Designing an antibody against a DUF1127 protein

An aspartate, flanked by an asparagine and a leucine, marks this largely helical site on a DUF1127 domain-containing protein from Rhodobacterales. The binder is an antibody Fv. All structures and binding effects described here are computed, not measured.

Target sequence: MATLTQTSPIAARPGRLNRITSDMRARFTRWQTYRRTFNELQALSGRELNDLGLSRSAIRSVALDAAYGHRD

Starting Fv: VH: QVQLVESGGGSVQPGRSLRLSCEASGFTFSSYAMHWVRQPPGKGLEWVSSISYDGSTTAYADSVKGRFTISRDNARNSLYLQMNSLRLEDTAFYYCAKPGGPPGRVSFAFDYWGQGTLVTVSS VL: QSVLTQPPSASGTPGQRVTISCSGSSSNTGALNVYWYQQLPGTAPKLLIYRNNRRASGVPDRFSGSRSGTSASLAISGLRSEDEADYYCAAADLSRGLTLVFGTGTKVTVL

Computed backbone of the complex, before any changes:
Amino acid sequence: MATLTQTSPIAARPGRLNRITSDMRARFTRWQTYRRTFNELQALSGRELNDLGLSRSAIRSVALDAAYGHRD
Amino acid sequence: QVQLVESGGGSVQPGRSLRLSCEASGFTFSSYAMHWVRQPPGKGLEWVSSISYDGSTTAYADSVKGRFTISRDNARNSLYLQMNSLRLEDTAFYYCAKPGGPPGRVSFAFDYWGQGTLVTVSS
Amino acid sequence: QSVLTQPPSASGTPGQRVTISCSGSSSNTGALNVYWYQQLPGTAPKLLIYRNNRRASGVPDRFSGSRSGTSASLAISGLRSEDEADYYCAAADLSRGLTLVFGTGTKVTVL
């Protein structure tokens, strides 16, 4: 008798729940970064934005780039 | 005329706490954001934390987040850094810094620095 | 967290021009203004340049700054012995909210 095969062992699902939780946390963290950066920059005066080198019209794009900037 | 004087540094064991103070004079303290910057002996500068003029917004370097708390008392012209769960790598001179120019929520052009206070974390 | 990269050292003879590079990323020097700080031995840092190319009060006009792409440069023309110091670039960084990052530092030696 014999050879019940060999191959694939019991496919444990180790860490699947941890991976799902980690993925949701990562997405939430990116959104939090975007919201925080946008709100912090939006609260600045025109002079303060200029001191940073930023126009008000650019706030959304730089906040998106910062949070999701590797959207490539 | 602007003066910033740090105090509260010292030697402590890992895991312990220290509280740094920075006493400010010669300007309207409550109108300016304030900052902590550290420098390990013989090494480079590292930004630690910032606080808005009214204390409503704080920011921290990742290396200290969750362990350090910046605060201010505008009635006493004082800036504080509560440092908990200290580690060997927190050993540094700690400077408080003030931006120049008009009052505002944020400026990273630090025209005025204190003399620094040394924190040594060692076993 | 992020760090701006500078050469560890630079040198020149009195009267020469020395330049110091500062390399960052799109979340800091690529999008935002650069600051430069001078630190004389045994002293606190001093602001030299803000808004990429504006000199702080009392800074001689032989110090100049520029920014292009994700890089910045500090130039010291007419090098003097009192310029022997450590130099740091800095920029705000947006990758984790509005924070600040410093460069690795450059020791300038006057030969």
């Amino acid at each position: 008798m014999a050879t019940l095969t060999q191959t694939s062992p019991i496919a444990a699902r180790p860490g699947r729940l941890n991976r799902i939780t980690s993925d949701m946390r990562a997405r939430f963290t990116r959104w939090q970064t975007y919201r925080r950066t946008f709100n912090e920059l939006q609260a600045l005066s025109g002079r303060e934005l200029n001191d940073l080198g930023l126009s008000r019209s650019a706030i959304r794009s730089v906040a998106l780039d910062a949070a999701y900037g590797h959207r490539d | 005329q602007v003066q910033l004087v740090e105090s509260g540094g010292g030697s402590v064991q890992p895991g312990r706490s220290l509280r740094l103070s920075c006493e400010a004079s010669g300007f309207t303290f409550s109108s300016y954001a304030m900052h902590w910057v550290r420098q390990p002996p013989g090494k480079g500068l590292e930004w630690v934390s910032s606080i808005s003029y009214d204390g409503s917004t704080t920011a921290y370097a990742d290396s200290v987040k969750g362990r350090f708390t910046i605060s201010r008392d505008n009635a006493r012209n004082s800036l504080y850094l509560q440092m908990n769960s200290l580690r060997l790598e927190d050993t540094a001179f700690y400077y408080c810094a003030k931006p120049g120019g008009p009052p505002g929520r944020v400026s990273f052009a630090f025209d005025y620095w204190g003399q620094g206070t040394l924190v040594t974390v060692s076993s | 967290q992020s760090v701006l990269t500078q050469p560890p050292s630079a040198s020149g003879t009195p009267g020469q021009r020395v330049t110091i590079s500062c390399s960052g990323s799109s979340s800091n020097t690529g999008a935002l203004n650069v600051y430069w700080y001078q630190q004389l031995p045994g002293t606190a840092p001093k602001l030299l340049i803000y808004r990429n190319n504006r000199r702080a009060s009392g800074v001689p006009d032989r110090f100049s700054g520029s920014r292009s792409g994700t890089s910045a440069s500090l130039a010291i023309s007419g090098l003097r012995s009192e310029d022997e110091a450590d130099y740091y670039c800095a920029a705000a960084d947006l990758s984790r909210g509005l924070t600040l990052v410093f460069g690795t530092g450059t020791k300038v030696t006057v030969l």

Numbering is sequential along each chain. Antibody residues are marked heavy or light, and all others belong to the target. Each variant is built on and compared with the template, the best design so far.

1. What do heavy R105H, light L32Y and light G97P do together? Predicted affinity is much lower. In the template, the heavy Arg105 backbone hydrogen-bonds to Glu48, light Leu32 rests against Leu52 and Leu54, and light Gly97 grazes Arg36, Thr37 and Glu40. The variant cannot be placed reliably, so the cause stays open.

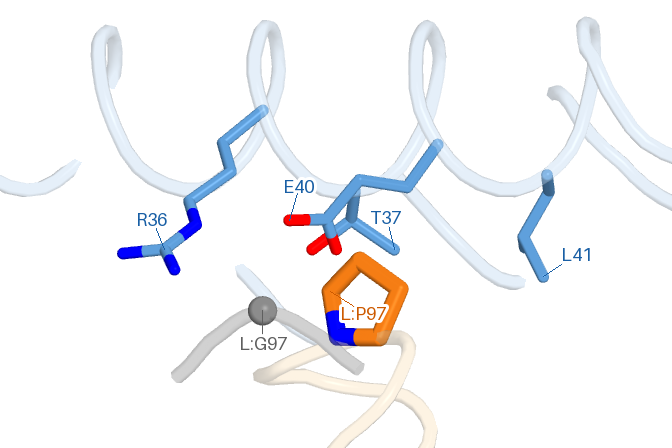
Light G97P overlaid on the template's pose near Arg36, Thr37 and Glu40, with the old side chain gray, the new orange and target residues blue. Here and below, any dashes link polar atoms that lie close in one sampled model; the text follows the consensus of the predictions, so the two can differ.

2. How does light G97P fare with heavy V106L and light N33T? It gives lower predicted affinity and no dependable pose. Heavy Val106 normally contacts Leu44 and Glu48, while light Asn33 hydrogen-bonds to the backbone of Asn50, Asp51 and Leu52. A shorter threonine may not reach as far, and proline may constrain its loop.

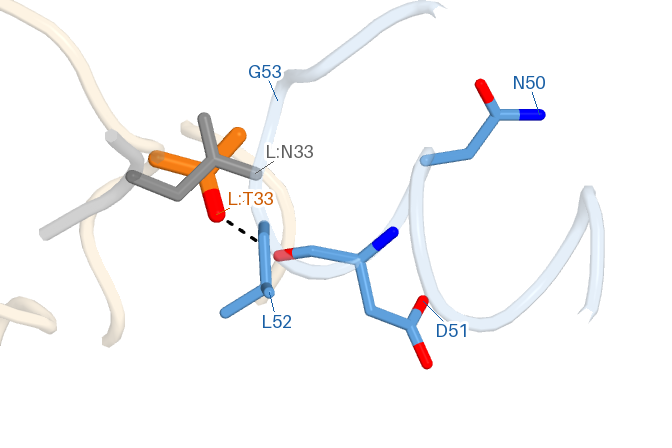
Light N33T beside Asn50, Asp51 and Leu52.

3. What if light CDR3 takes L94R, S95Y and G97S? Predicted affinity is lower, and the binding mode is uncertain. Light Ser95 and light Gly97 only skim the target, but light Leu94 lies against Thr37, Leu41 and Val62. That mostly nonpolar patch is probably a poor home for arginine's charge.

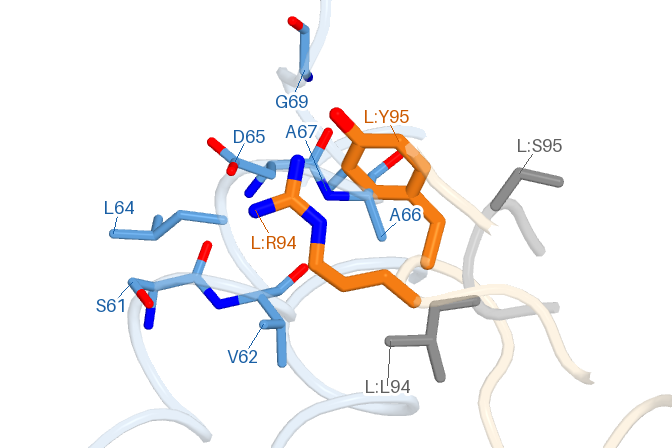
Light L94R and S95Y overlaid on the template's pose near Val62, Asp65 and Ala66.

4. What comes of heavy S107K, light A31V and light L98V? Predicted affinity is higher, and all three enter the template. Heavy Lys107 reaches Leu44, plausibly with its hydrocarbon stem, where serine made no lasting contact. Light Val31 brushes Leu54 as well as Gly53, and light Val98 keeps Glu40 and Leu41 while releasing Leu52. Light Tyr35 also gains a hydrogen bond to Asp51. The credit cannot be divided.

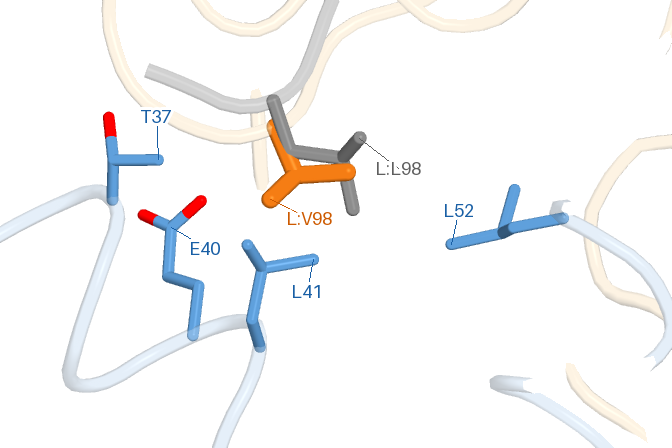
Light L98V among Thr37, Glu40, Leu41 and Leu52.

5. What does light L32Y do alone? It lowers predicted affinity. Leucine touches both Leu52 and Leu54, whereas tyrosine keeps only Leu54, and light Leu94 loses Thr37. The bulky ring may shift the fit in a way that new heavy CDR3 contacts with Asp51 and Leu52 do not repay.

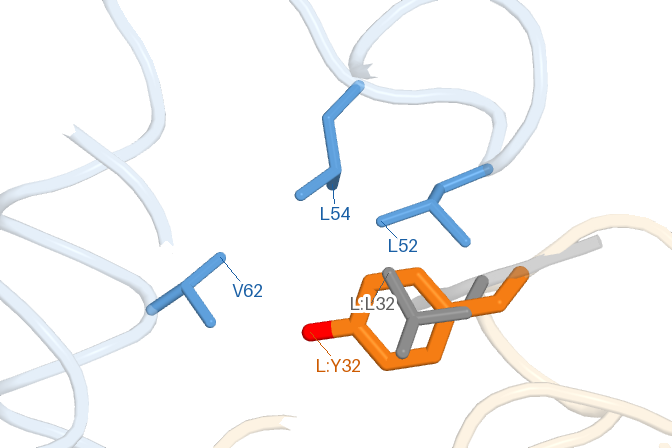
Light L32Y near Leu52, Leu54 and Val62.

6. How about heavy V106F, light L32I and light R51H? Predicted affinity is far lower, with no trustworthy pose. In the template, heavy Val106 sits against Asp51, light Leu32 meets Leu52 and Leu54, and light Arg51 skims Asn50 and Asp51. Crowding around the aspartate by the new rings is one possible explanation.

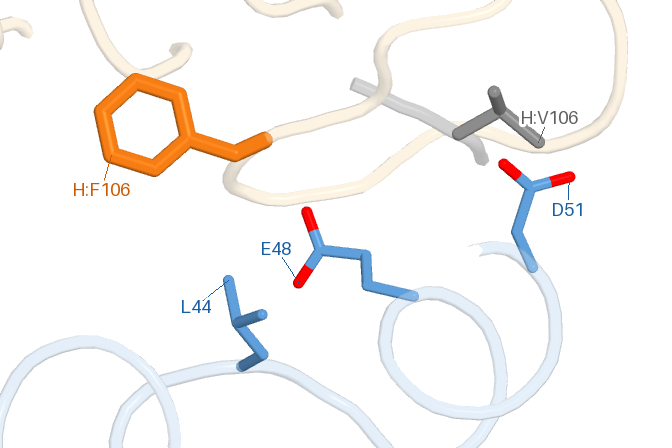
Heavy V106F overlaid on the template's pose near Leu44, Glu48 and Asp51.

7. Where do heavy F108L, light A92L and light R96E lead? They lead to lower predicted affinity. Light Leu92 now presses on Leu52, and light Glu96 gains a backbone hydrogen bond to Arg36. However, heavy Leu108 loses the phenylalanine's contact with Leu52, and light Tyr35 loses a bond to Asp51. These losses may outweigh the gains.

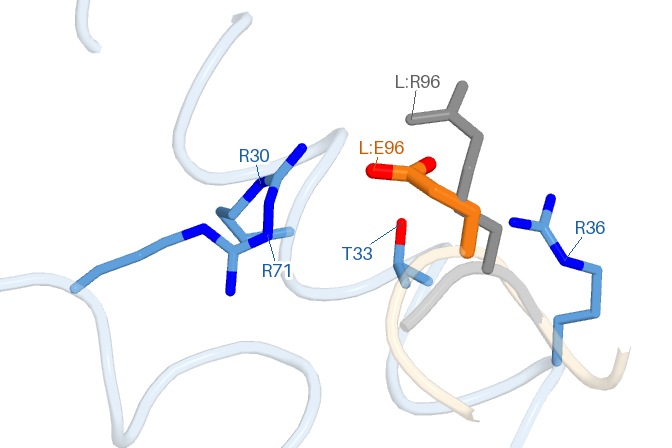
Light R96E near Thr33 and Arg36.

8. What follows from heavy G104Y, light L32G and light Y35H? The variant has much lower predicted affinity and no convincing pose. It puts a ring where heavy Gly104 skirts Arg47 and Glu48, removes the light Leu32 side chain, and replaces light Tyr35. Histidine may be too short to reproduce that tyrosine's hydrogen bonds to Asp51.

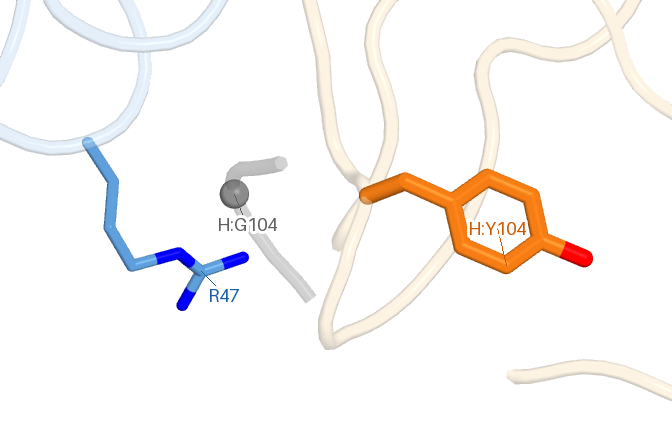
Heavy G104Y overlaid on the template's pose beside Arg47.

9. What is the effect of light R51N, L94I and V98I? Predicted affinity is lower. Light Asn51 stays peripheral and light Ile98 matches valine's contacts, but light Ile94 keeps only Val62, losing Thr37 and Leu41. Branching nearer the backbone may suit this patch less well. Light Tyr35 also drops a bond to Asp51.

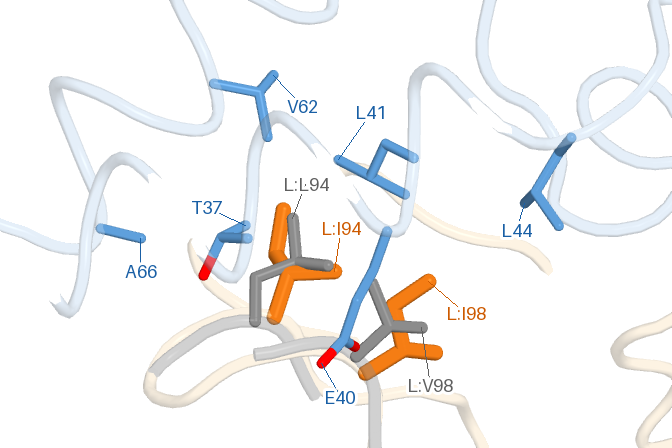
Light L94I and V98I near Thr37, Glu40, Leu41 and Val62.

10. What happens with heavy P103G alone? Predicted affinity is higher, and the glycine joins the template. Proline only grazes Arg47, and glycine makes no persistent contact. Elsewhere, light Val31 gains Val62 and heavy Arg105 leaves Arg47. The local contacts do not explain the gain, though a freer loop might.

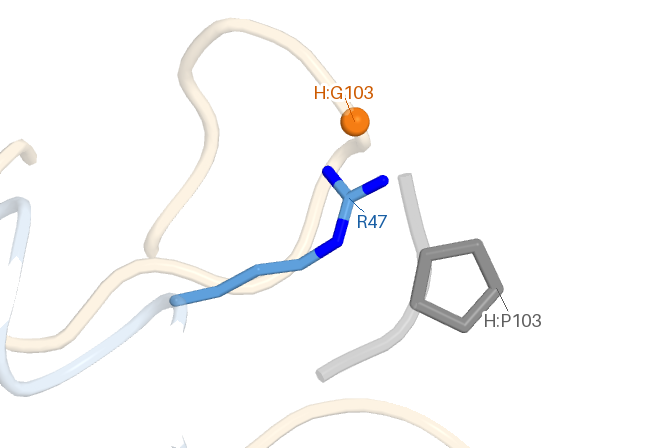
Heavy P103G near Arg47, with the previous binder overlaid on the new pose.

11. How do heavy S31D, heavy A109R and light L32S perform? Together they give lower predicted affinity. Heavy position 31 stays clear of the target, and heavy Arg109 just reaches Asp51, which alanine does not. Light Ser32 trades leucine's packing on Leu52 and Leu54 for a faint touch on Leu52, and light Leu94 loses its packing on Thr37 and Val62. No single mutation can be blamed.

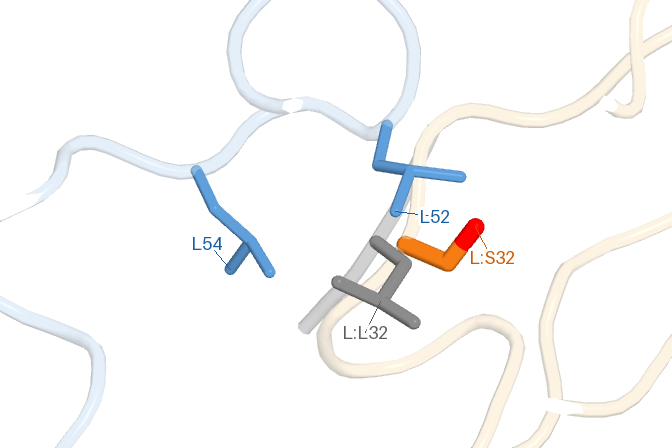
Light L32S beside Leu52 and Leu54.

12. What about heavy P102E, light N33T and light V98L? Predicted affinity ends up far lower. Heavy Glu102, like proline, merely brushes Arg47, and light Leu98 adds packing on Glu40. Light Thr33 keeps the bonds to Asp51 and Leu52 but misses Asn50. Light Tyr35 loses the Asp51 backbone and heavy Phe108 leaves Leu52, suggesting a looser hold on this segment.

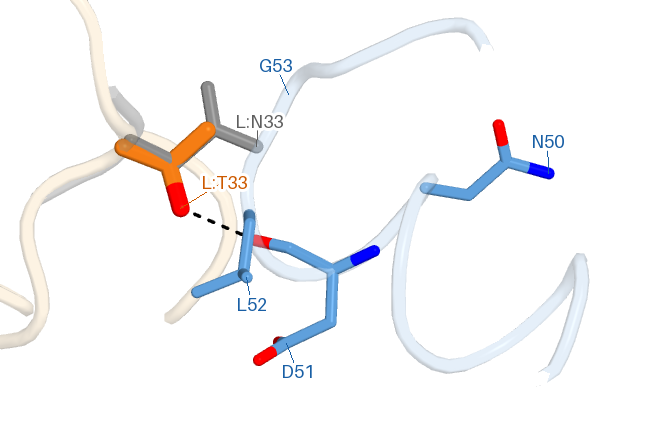
Light N33T alongside Asn50, Asp51, Leu52 and Gly53.

13. What do the nonpolar swaps heavy V106I, heavy F108I and light L32M bring? The result is lower predicted affinity. Light Met32 preserves leucine's contacts, and heavy Ile106 reaches Leu52 where valine only skims Glu48. Heavy Ile108 loses Leu52, as leucine did there, so the aromatic ring may fit that position better.

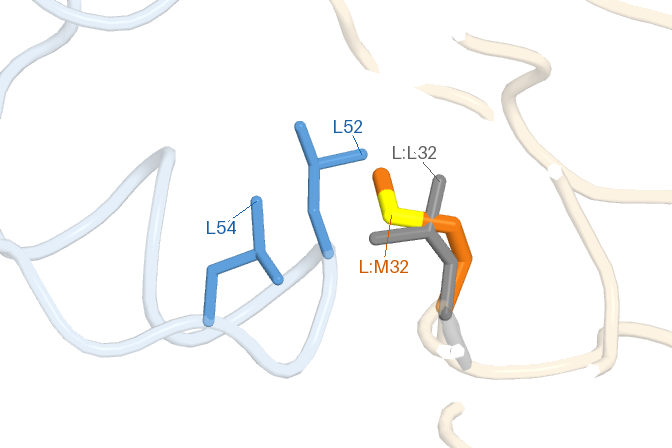
Light L32M next to Leu52 and Leu54.

14. How does the template respond to heavy R105D, heavy K107R and light L94M? Its predicted affinity is lower. Heavy Asp105 forms a salt bridge with Arg47, and heavy Arg107 extends beyond Glu48 to Leu44, Asp51 and Leu52. Yet light Met94 lets go of Leu41, and light Val31 of Val62. The added contacts may not compensate for this lost nonpolar packing.

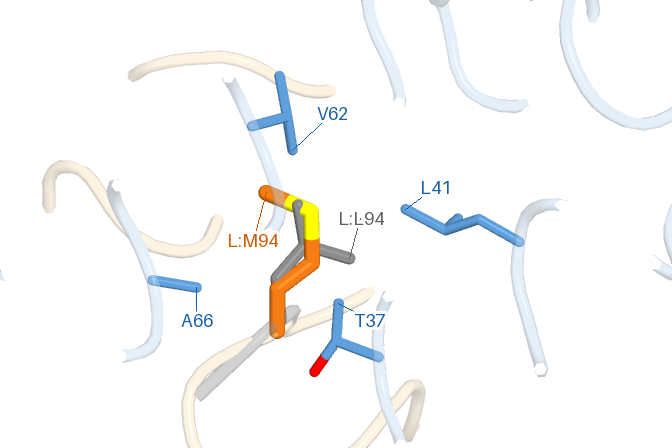
Light L94M among Thr37, Leu41, Val62 and Ala66.

15. What if heavy A109R and light L32S come with heavy F110I? Predicted affinity is higher, making this the template. As in variant 11, heavy Arg109 brushes Asp51, while light Ser32 and light Leu94 give up packing. Heavy Gly103 gains a backbone bond to Arg47. Neither residue at heavy position 110 contacts the target steadily, so the contrast with variant 11 points to an indirect effect of heavy F110I, the absence of heavy S31D, or both.

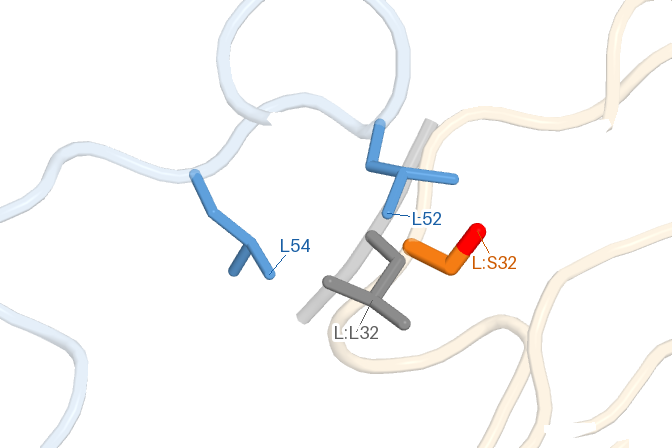
Light L32S near Leu52 and Leu54.

16. What does heavy K107Y do by itself? Predicted affinity is lower. Lysine lies against Leu44, whereas tyrosine settles on Glu48 and Asp51, and heavy Gly103 loses its bond to Arg47 as neighboring backbone bonds form to Glu48. A flexible, positive side chain probably suits these acidic surroundings better than a neutral ring.

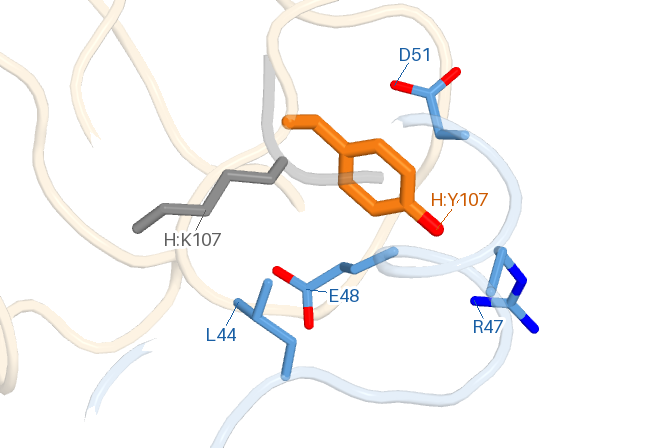
Heavy K107Y among Leu44, Arg47, Glu48 and Asp51.

17. What results from heavy A59D, heavy R109Y and light G97R? Much lower predicted affinity follows. Heavy Asp59 brings a negative charge near Glu40, where alanine made no contact. Heavy Tyr109 packs against Asp51 but removes a complementary charge, and light Arg97 exchanges glycine's backbone bond to Thr37 for contact with the positive Arg36. Unfavorable electrostatics is a plausible cause.

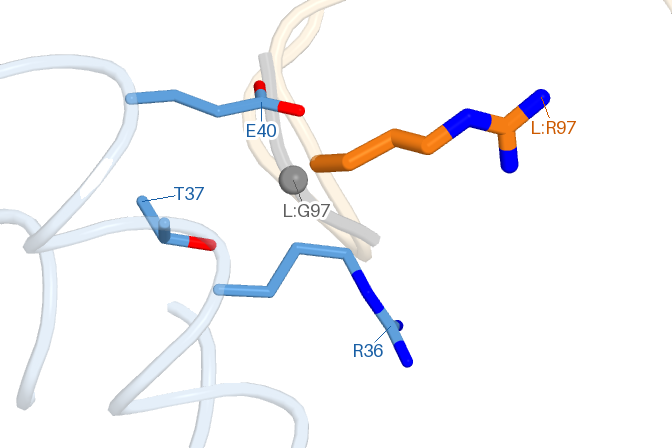
Light G97R near Arg36, Thr37 and Glu40.

The best design is variant 15, with a confidently modelled interface and far higher predicted affinity than the start. It carries heavy P103G, S107K, A109R and F110I, and light A31V, L32S and L98V.

Final Fv: VH: QVQLVESGGGSVQPGRSLRLSCEASGFTFSSYAMHWVRQPPGKGLEWVSSISYDGSTTAYADSVKGRFTISRDNARNSLYLQMNSLRLEDTAFYYCAKPGGPGGRVKFRIDYWGQGTLVTVSS VL: QSVLTQPPSASGTPGQRVTISCSGSSSNTGVSNVYWYQQLPGTAPKLLIYRNNRRASGVPDRFSGSRSGTSASLAISGLRSEDEADYYCAAADLSRGVTLVFGTGTKVTVL

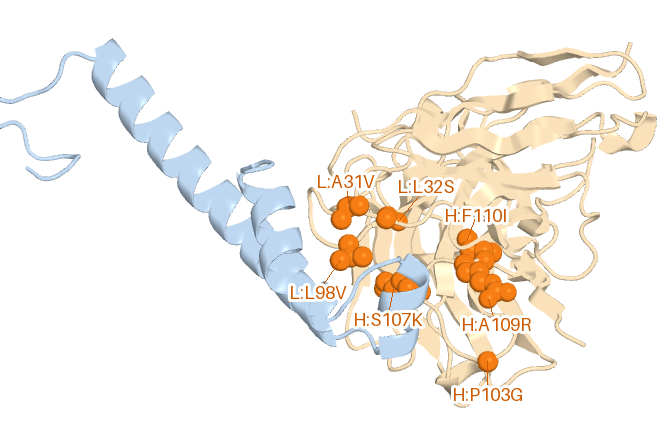
The final complex, with the target pale blue, the binder pale orange and the mutated side chains as orange spheres.

For this target, the predictions favor hydrogen bonds to Asp51 and Leu52 from light Asn33 and light Tyr35. They favor leucine at light 94 and valine at light 98 against Leu41, valine at light 31 against Val62, and glycine at light 97, with the light CDR3 backbone bonding to Thr37 and Glu40. Much of this support comes from combined mutations.

Single mutations give firmer guidance: glycine over proline at heavy 103, lysine over tyrosine at heavy 107, and no tyrosine at light 32, where a small serine can be accommodated. More tentatively, the predictions favor keeping heavy Phe108 and avoiding like charges near Arg36 and Glu40. Extra contacts, even a salt bridge, do not ensure higher predicted affinity, especially when the hold on Leu41 or Asp51 weakens.